Designing a nanobody against an Actinomycetes nuclear transport factor 2 family protein

This site poses a problem of mixed chemistry. Its strands and loops place nonpolar alanines, prolines and leucines among charged side chains and backbone groups, so a binder must cover greasy surface without leaving polar atoms unpartnered. The target is a nuclear transport factor 2 family protein from Actinomycetes, possibly one domain of it. All structures and outcomes here are computed predictions, and none is an assay result.

Target sequence: MNLEERVLRLEAAELARGLLNTYSHVLDDPRPETVAALFAEDAVLTTPSASVRGRAEIQAWYEKAFAADPSRKRHFLVHPRVTWLGDFRVRVESSFLFTGRADRRSVIGWGDYDDVIAVGGEPKFVRKDIVPSLATDLAAGWAL

Starting nanobody: EVQLVESGGGLVQAGGSLRLSCVASGIYKWFETYAWYRQPPGNERDWVATIKQAGYRRADSVKGRFTVSRDNAKNTLYLQMNSLEPEDTATYYCWDWVGLIWGQGTLVTVSS

Here is the predicted structure of the unmutated complex.
């Protein structure tokens, strides 16, 4: 692999990590249109309970998700692992932790992201897979 | 699309019992954590109980009176409520922490 190709791959990885950091930040000031703008026009969002195609449909999904749990959240992105796919695309496997605050509730949760990001222009998610591991009221704990 | 539907609410005298059900429909993978919440008239939703793979935990206010169980074959979560008190009057909701989905609620009224 020549120097030019090595630099290209390093830049791609940095751009992809940057998108994931932006995603976490945007989730903590949750506006559905701002989150959806991080996705390509024909992107796919997959969760354990849904698969949604297209930016407008993804926006609607986040609108429903934010309405369902309006607690104030902090997301922490951890250990992104970037794999070069060619054609200005990368796969990123990462984990997230979040906390949530509401009047009488403390929430904690975590899981994994498995993403494909296009980096040929402004970085965009082409595919985002959200794989939750656990979310709970802190009062219930997670030992069970 | 996944939906949660609660049932089993109604009017009951203090000291009585009710069993609430929450049925999940659609293509559904049982996830690790479900919860029961209740919303008393004019108040916000309060946590009642959470059920996970190995067991459950309850709020102190219902300890010893409420139990939670699940029937994975029927995709159903249960809340058994015993020794009901007027302060248990509320609309009861089930919640899927992974799917981020509420049920529509079932009203429980406990008269003195």
């Amino acid at each position: 692999m020549n120097l030019e190709e090595r630099v290209l791959r390093l830049e791609a990885a940095e751009l992809a990590r940057g998108l994931l950091n932006t995603y976490s930040h945007v989730l903590d000031d949750p506006r559905p249109e701002t989150v959806a703008a991080l996705f390509a026009e024909d992107a796919v969002l997959t969760t354990p309970s849904a698969s949604v195609r297209g930016r407008a449909e993804i926006q609607a999904w986040y609108e429903k998700a934010f309405a369902a749990d309006p607690s104030r959240k902090r997301h922490f992105l951890v250990h992104p692992r970037v794999t070069w796919l060619g054609d200005f695309r990368v796969r990123v496997e990462s984990s997230f932790l979040f906390t949530g605050r509401a009047d009488r509730r403390s929430v904690i949760g975590w899981g994994d992201y498995d993403d494909v990001i296009a980096v040929g222009g402004e970085p965009k998610f082409v595919r985002k897979d959200i794989v939750p591991s656990l979310a709970t009221d802190l009062a219930a704990g997670w030992a069970l | 699309e996944v939906q949660l539907v609660e049932s089993g609410g109604g009017l009951v005298q203090a000291g009585g019992s009710l069993r609430l059900s929450c049925v999940a429909s659609g293509i559904y993978k049982w996830f690790e954590t479900y919860a029961w919440y209740r919303q008393p008239p004019g108040n916000e939703r309060d946590w009642v109980a959470t059920i996970k793979q190995a067991g459950y935990r309850r709020a102190d206010s219902v300890k010893g009176r409420f139990t939670v169980s699940r029937d994975n074959a029927k995709n159903t979560l249960y809340l058994q409520m015993n020794s009901l008190e007027p302060e248990d009057t509320a609309t009861y909701y089930c919640w899927d922490w992974v799917g981020l989905i509420w049920g529509q609620g079932t009203l429980v009224t406990v008269s003195s």

Numbering is sequential along each chain, rather than by an antibody scheme. Every replacement is in the binder, and each trial starts from, and is compared with, the best design so far.

Q: What does W95->Y/L100->Y in CDR3 do to the starting design?

A: Predicted affinity decreases, and both replacements are dropped. Binder W95 originally rests on target A68 and D69, and binder L100 on target A65. Tyrosine shrinks the first side chain and enlarges the second, but the variant has no reliable pose to show which matters.

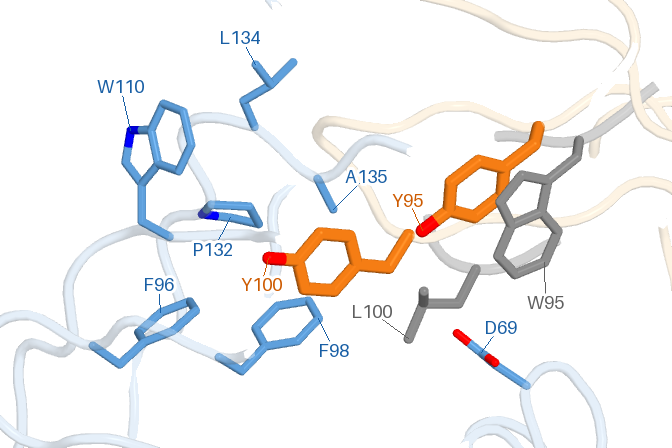
W95->Y/L100->Y near target D69, F98 and A135, with old side chains gray, new ones orange and target residues blue. The close-ups each come from a single predicted structure, whose polar contacts are dashed; a bond that most other predictions lack is treated as absent in the text.

Q: How does E32->Y/A54->K/L100->T, spanning all three CDRs, fare?

A: It is expected to be a weaker binder and is set aside. Binder E32 and A54 only graze target S133 and L134's neighboring loop at L144, respectively. Threonine may cover target A65 less well than leucine, although the uncertain pose leaves the cause open.

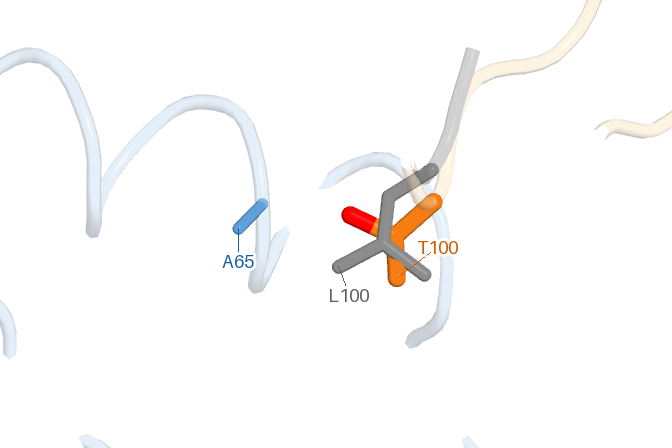
L100->T beside target A65.

Q: What follows from R57->K in CDR2?

A: Predicted affinity is essentially unchanged, so the starting design stays. Arginine lies against target A140 and L144, while lysine keeps the charge but reaches only A140. Binder V98 also loses target P132. Neither lost contact appears critical here.

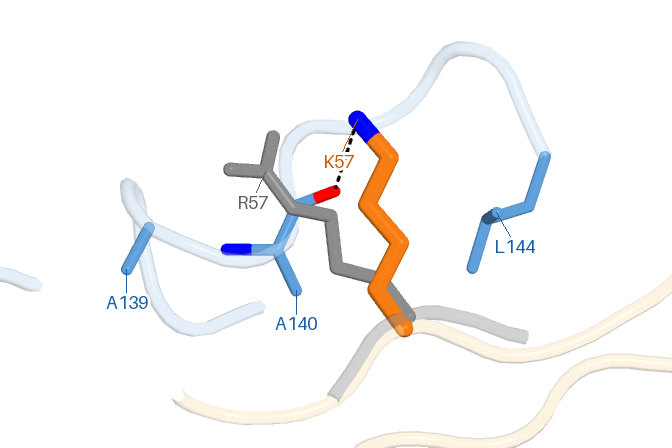
R57->K near target A139, A140 and L144.

Q: What is the effect of F31->I/T50->I/W97->K, one in each CDR?

A: The combination is predicted to diminish binding sharply and is discarded. Beforehand, binder F31 contacts target P48, binder T50 contacts target A140, and binder W97 spreads over target V107, A135, T136 and D137. Trading that broad ring for a flexible, charged chain could be costly, but no dependable pose emerges and the three effects cannot be separated.

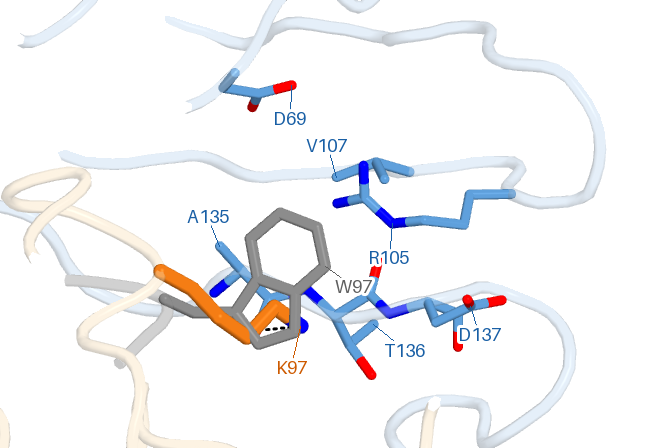
W97->K among target V107, A135, T136 and D137.

Q: What happens with K52->R in CDR2?

A: Predicted affinity increases, and this becomes the best design so far. Lysine already touches target L144 and hydrogen-bonds to the backbone of target G141. Arginine keeps both, adding packing on target L134 and a hydrogen bond to target T136. Its broad guanidinium group probably bridges more partners, outweighing the lost contacts of binder F31 with target P48 and binder V98 with target P132.

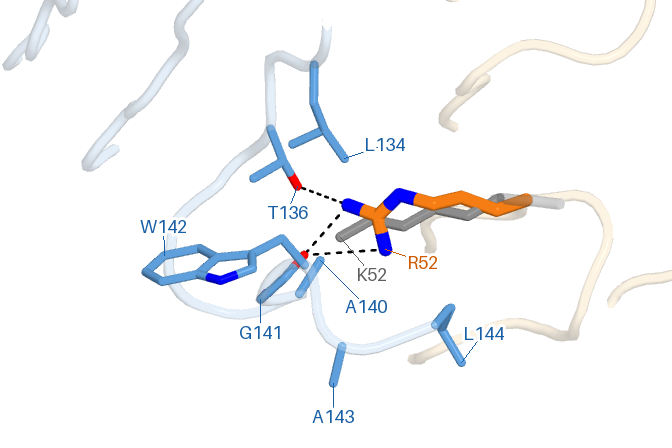
K52->R among target L134, T136, G141 and L144.

Q: With R52 in place, how does T33->W in CDR1 perform?

A: It underperforms in silico and is not kept. Threonine only brushes target A135, whereas tryptophan lies against target L134, T136, W142 and L144. However, binder R52 loses its hydrogen bond to the target G141 backbone. In this setting, the added packing may not repay the disturbance to a neighbor.

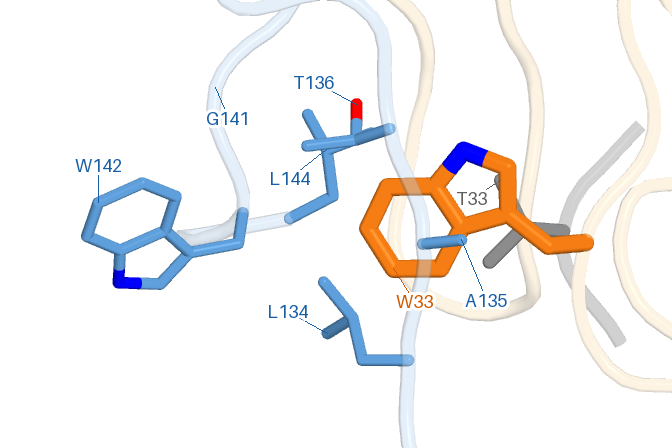
T33->W near target L134, T136, W142 and L144.

Q: What comes of T33->M/W97->Y, in CDR1 and CDR3?

A: This variant is expected to be a much weaker binder and is dropped. Methionine lengthens a side chain with little target contact, while tyrosine shrinks the ring covering target V107, A135 and T136. The complex cannot be modelled convincingly, so it is unclear whether either fits.

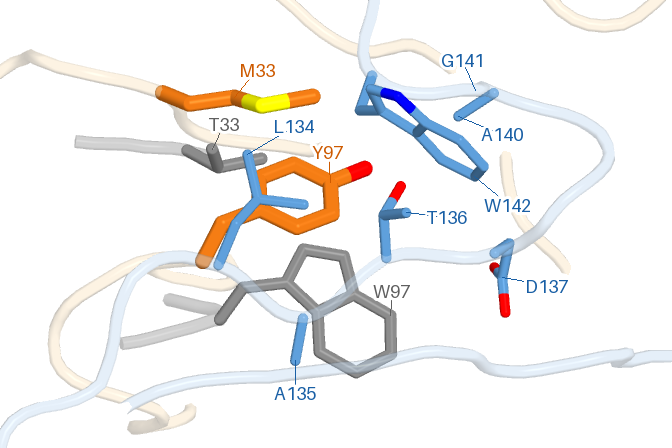
T33->M/W97->Y near target L134, A135, T136 and D137.

Q: How does T33->I/R52->Q, in CDR1 and CDR2, compare?

A: Predicted affinity decreases steeply, and neither replacement is retained. Glutamine is shorter than arginine and uncharged, so it may fail to span target T136 and the G141 backbone. Isoleucine also removes the hydroxyl at binder position 33. Without a trustworthy pose, either could be responsible.

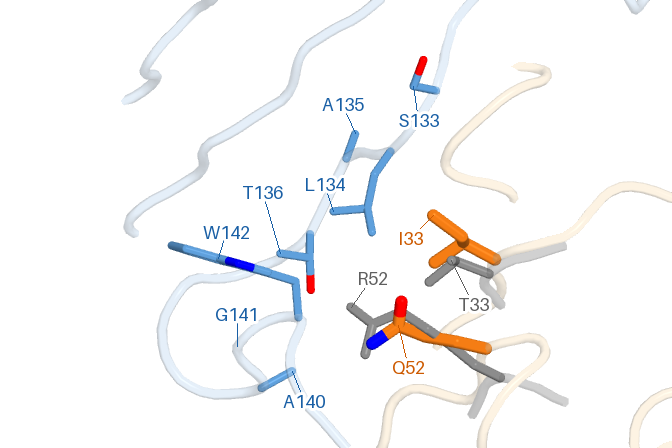
T33->I/R52->Q near target L134, T136 and G141.

Q: What does Y28->N/R52->F, in the same two loops, do?

A: It is predicted to diminish binding greatly, leaving the best design so far unchanged. Asparagine removes the ring that binder Y28 sets against target P48. Phenylalanine might suit the target's leucines, but its side chain cannot make the hydrogen bonds of binder R52. Both losses are plausible causes, and the pose is unresolved.

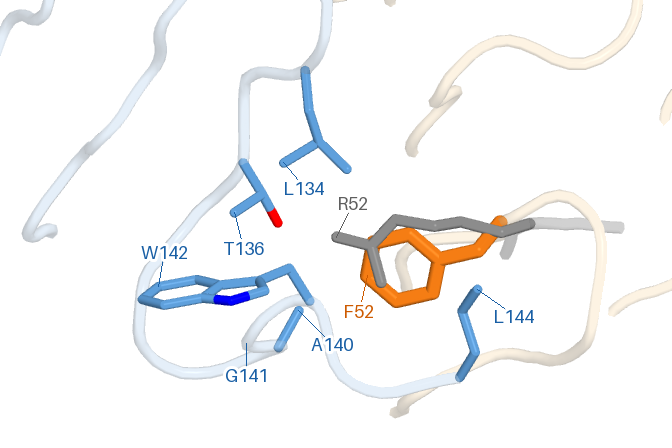
R52->F near target L134, T136, G141 and L144.

Q: What results from G55->R/R57->K in CDR2 together with V98->I in CDR3?

A: The set is predicted to boost binding, and all three carry forward. Binder R55 packs against target L144, which glycine hardly reaches. Binder K57 gives up L144, keeps target A140 and hydrogen-bonds to the target A139 backbone. Binder I98 adds target P132 to its contact with P48, and binder F31 regains P48. Since R57->K alone was neutral earlier, the gain may come from the other two or from the combination.

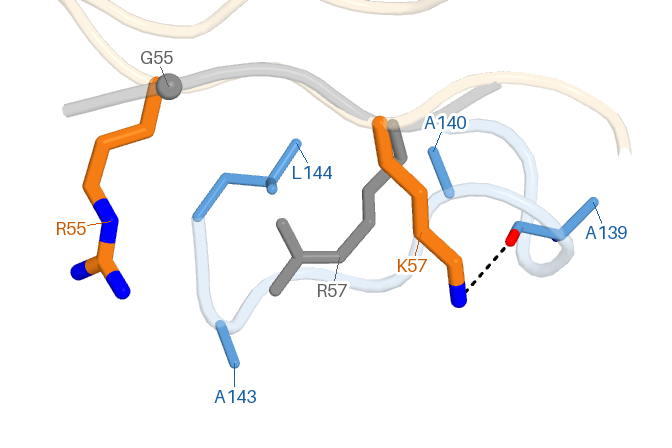
G55->R/R57->K near target A139, A140 and L144.

Q: How does T33->W/W97->Q, in CDR1 and CDR3, fare on this background?

A: It outperforms in silico and becomes the best design so far. Binder W33 goes beyond threonine's faint contact to cover target L134, W142 and L144. Binder Q97 trades tryptophan's broad packing for hydrogen bonds to target T136 and the A135 backbone, including a backbone-to-backbone bond, and still packs on T136.

The pose shifts. Binder V2, R45 and R52 gain hydrogen bonds to the backbone of target S49, A68 and L144, respectively. Binder W95 loses its packing on target A68, binder W102 its hydrogen bond there, and binder I98 its contact with target P48. Because T33->W alone was unfavorable earlier, the smaller Q97 may permit a pose that suits W33. However, W97->Q is never tried alone, and the background has also changed.

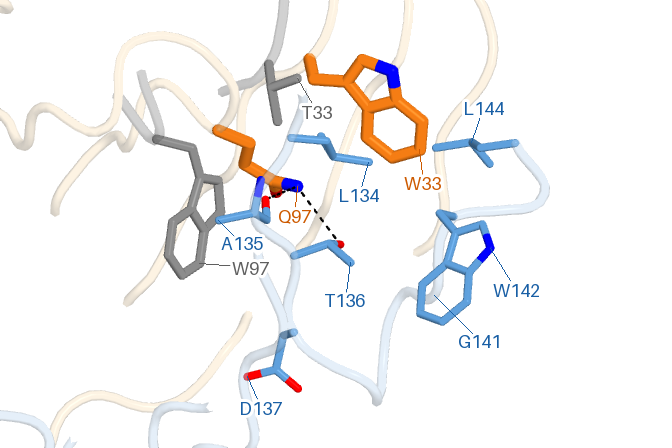
T33->W/W97->Q among target L134, A135, T136, W142 and L144.

Q: What is the outcome of Y28->E/W33->I/Y56->T, across CDR1 and CDR2?

A: A large decrease in affinity is predicted, and the set is discarded. Binder position 28 has no persistent target contact before or after, and position 56 only skims target L144 either way. Isoleucine at 33 just reaches target L134, giving up W142 and L144, while binder Y37 loses its hydrogen bond to target D137. Losing the large ring is the likeliest explanation, though it is not isolated.

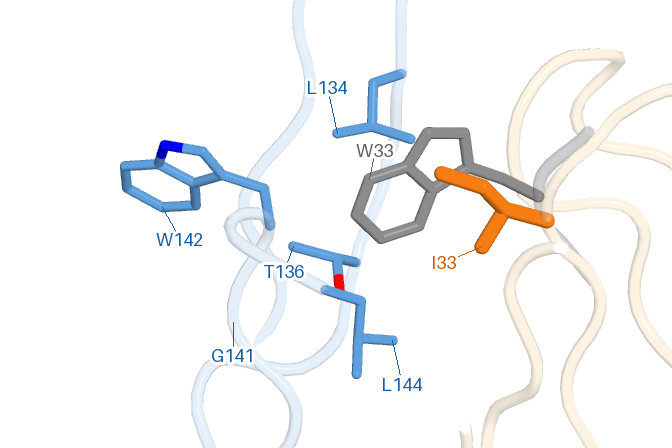
W33->I near target L134, W142 and L144.

Q: What does the reversal R52->K in CDR2 do?

A: Predicted affinity holds about level, and R52 stays. Both side chains pack on target L144 and hydrogen-bond to its backbone. Arginine's earlier advantage apparently depended on extra contacts that it no longer makes in the shifted pose.

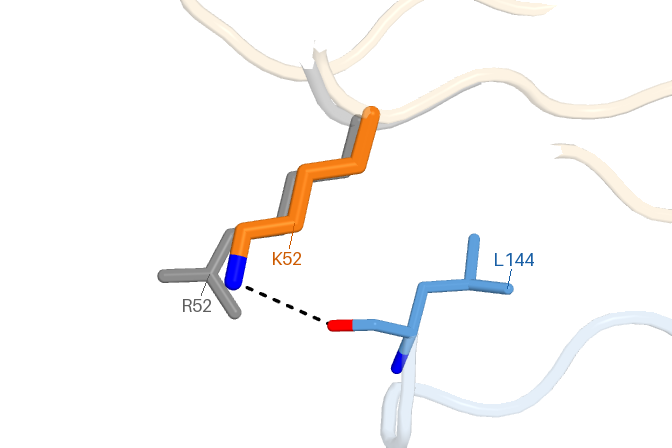
R52->K beside target L144.

Q: How does R55->K in CDR2 perform with I98->Y/L100->F in CDR3?

A: It underperforms by a wide margin in silico and is not kept. Binder K55 nearly loses target L144, and binder Q97 stops packing on target T136. Binder Y98 retains isoleucine's contact with target S133, while binder F100 adds target F98 to leucine's partners, P132 and A135. The larger rings might distort CDR3, but these modest contact changes do not fully explain the drop.

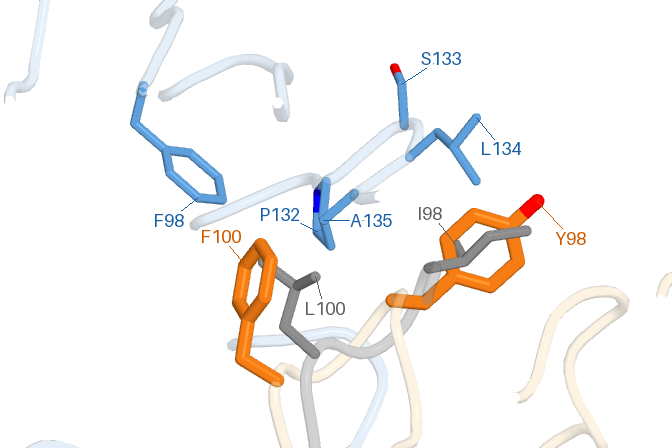
I98->Y/L100->F near target F98, P132, S133 and A135.

Q: What happens with R52->D/L100->Q, in CDR2 and CDR3?

A: The result is expected to be a far weaker binder and is dropped. Aspartate is short and negative, and cannot donate a side-chain hydrogen bond to the target L144 backbone. Glutamine puts a polar group where leucine meets nonpolar target P132 and A135. Either mismatch could matter, and no credible pose distinguishes them.

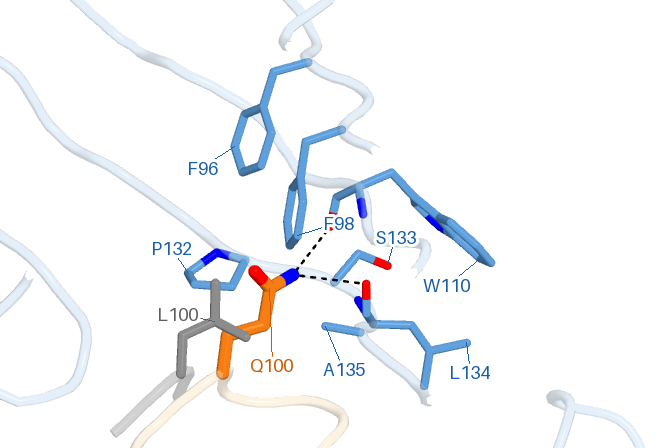
R52->D/L100->Q, showing position 100 near target F98, P132 and A135.

The best design overall carries T33->W/K52->R/G55->R/R57->K/W97->Q/V98->I. It is expected to be a much stronger binder than the starting design, and its interface is modelled with confidence.

Final sequence: EVQLVESGGGLVQAGGSLRLSCVASGIYKWFEWYAWYRQPPGNERDWVATIRQARYKRADSVKGRFTVSRDNAKNTLYLQMNSLEPEDTATYYCWDQIGLIWGQGTLVTVSS

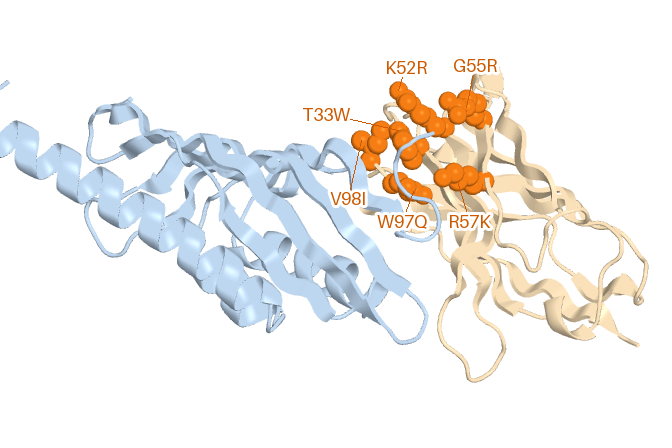
The final complex, with the target pale blue, the binder pale orange and side chains that differ from the start as orange spheres.

The predictions favor a binder that follows the target from P132 to L144, combining packing with backbone hydrogen bonds. In the final pose, they favor a large aromatic at binder position 33 against target L134, W142 and L144, paired with glutamine at 97 bonding to target A135 and T136. Binder position 52 suits a long, positive hydrogen-bond donor, either arginine or lysine. Binder R55 and K57 cover target L144 and A140, while aliphatic binder I98 and L100 meet target S133, P132 and A135. Framework residues also contribute, although they are never varied: binder Y37 and W47 meet target D137, binder V2 pairs with target S49, and binder W102 bonds to target D69.

The predictions disfavor designs that shrink W33, put glutamine, phenylalanine or aspartate at 52, or replace L100 with aromatic or polar residues, although each of these comes with other replacements. They also argue against adding bulk merely to gain contacts, since the same tryptophan at 33 accompanies a predicted loss in one setting and a predicted gain in another.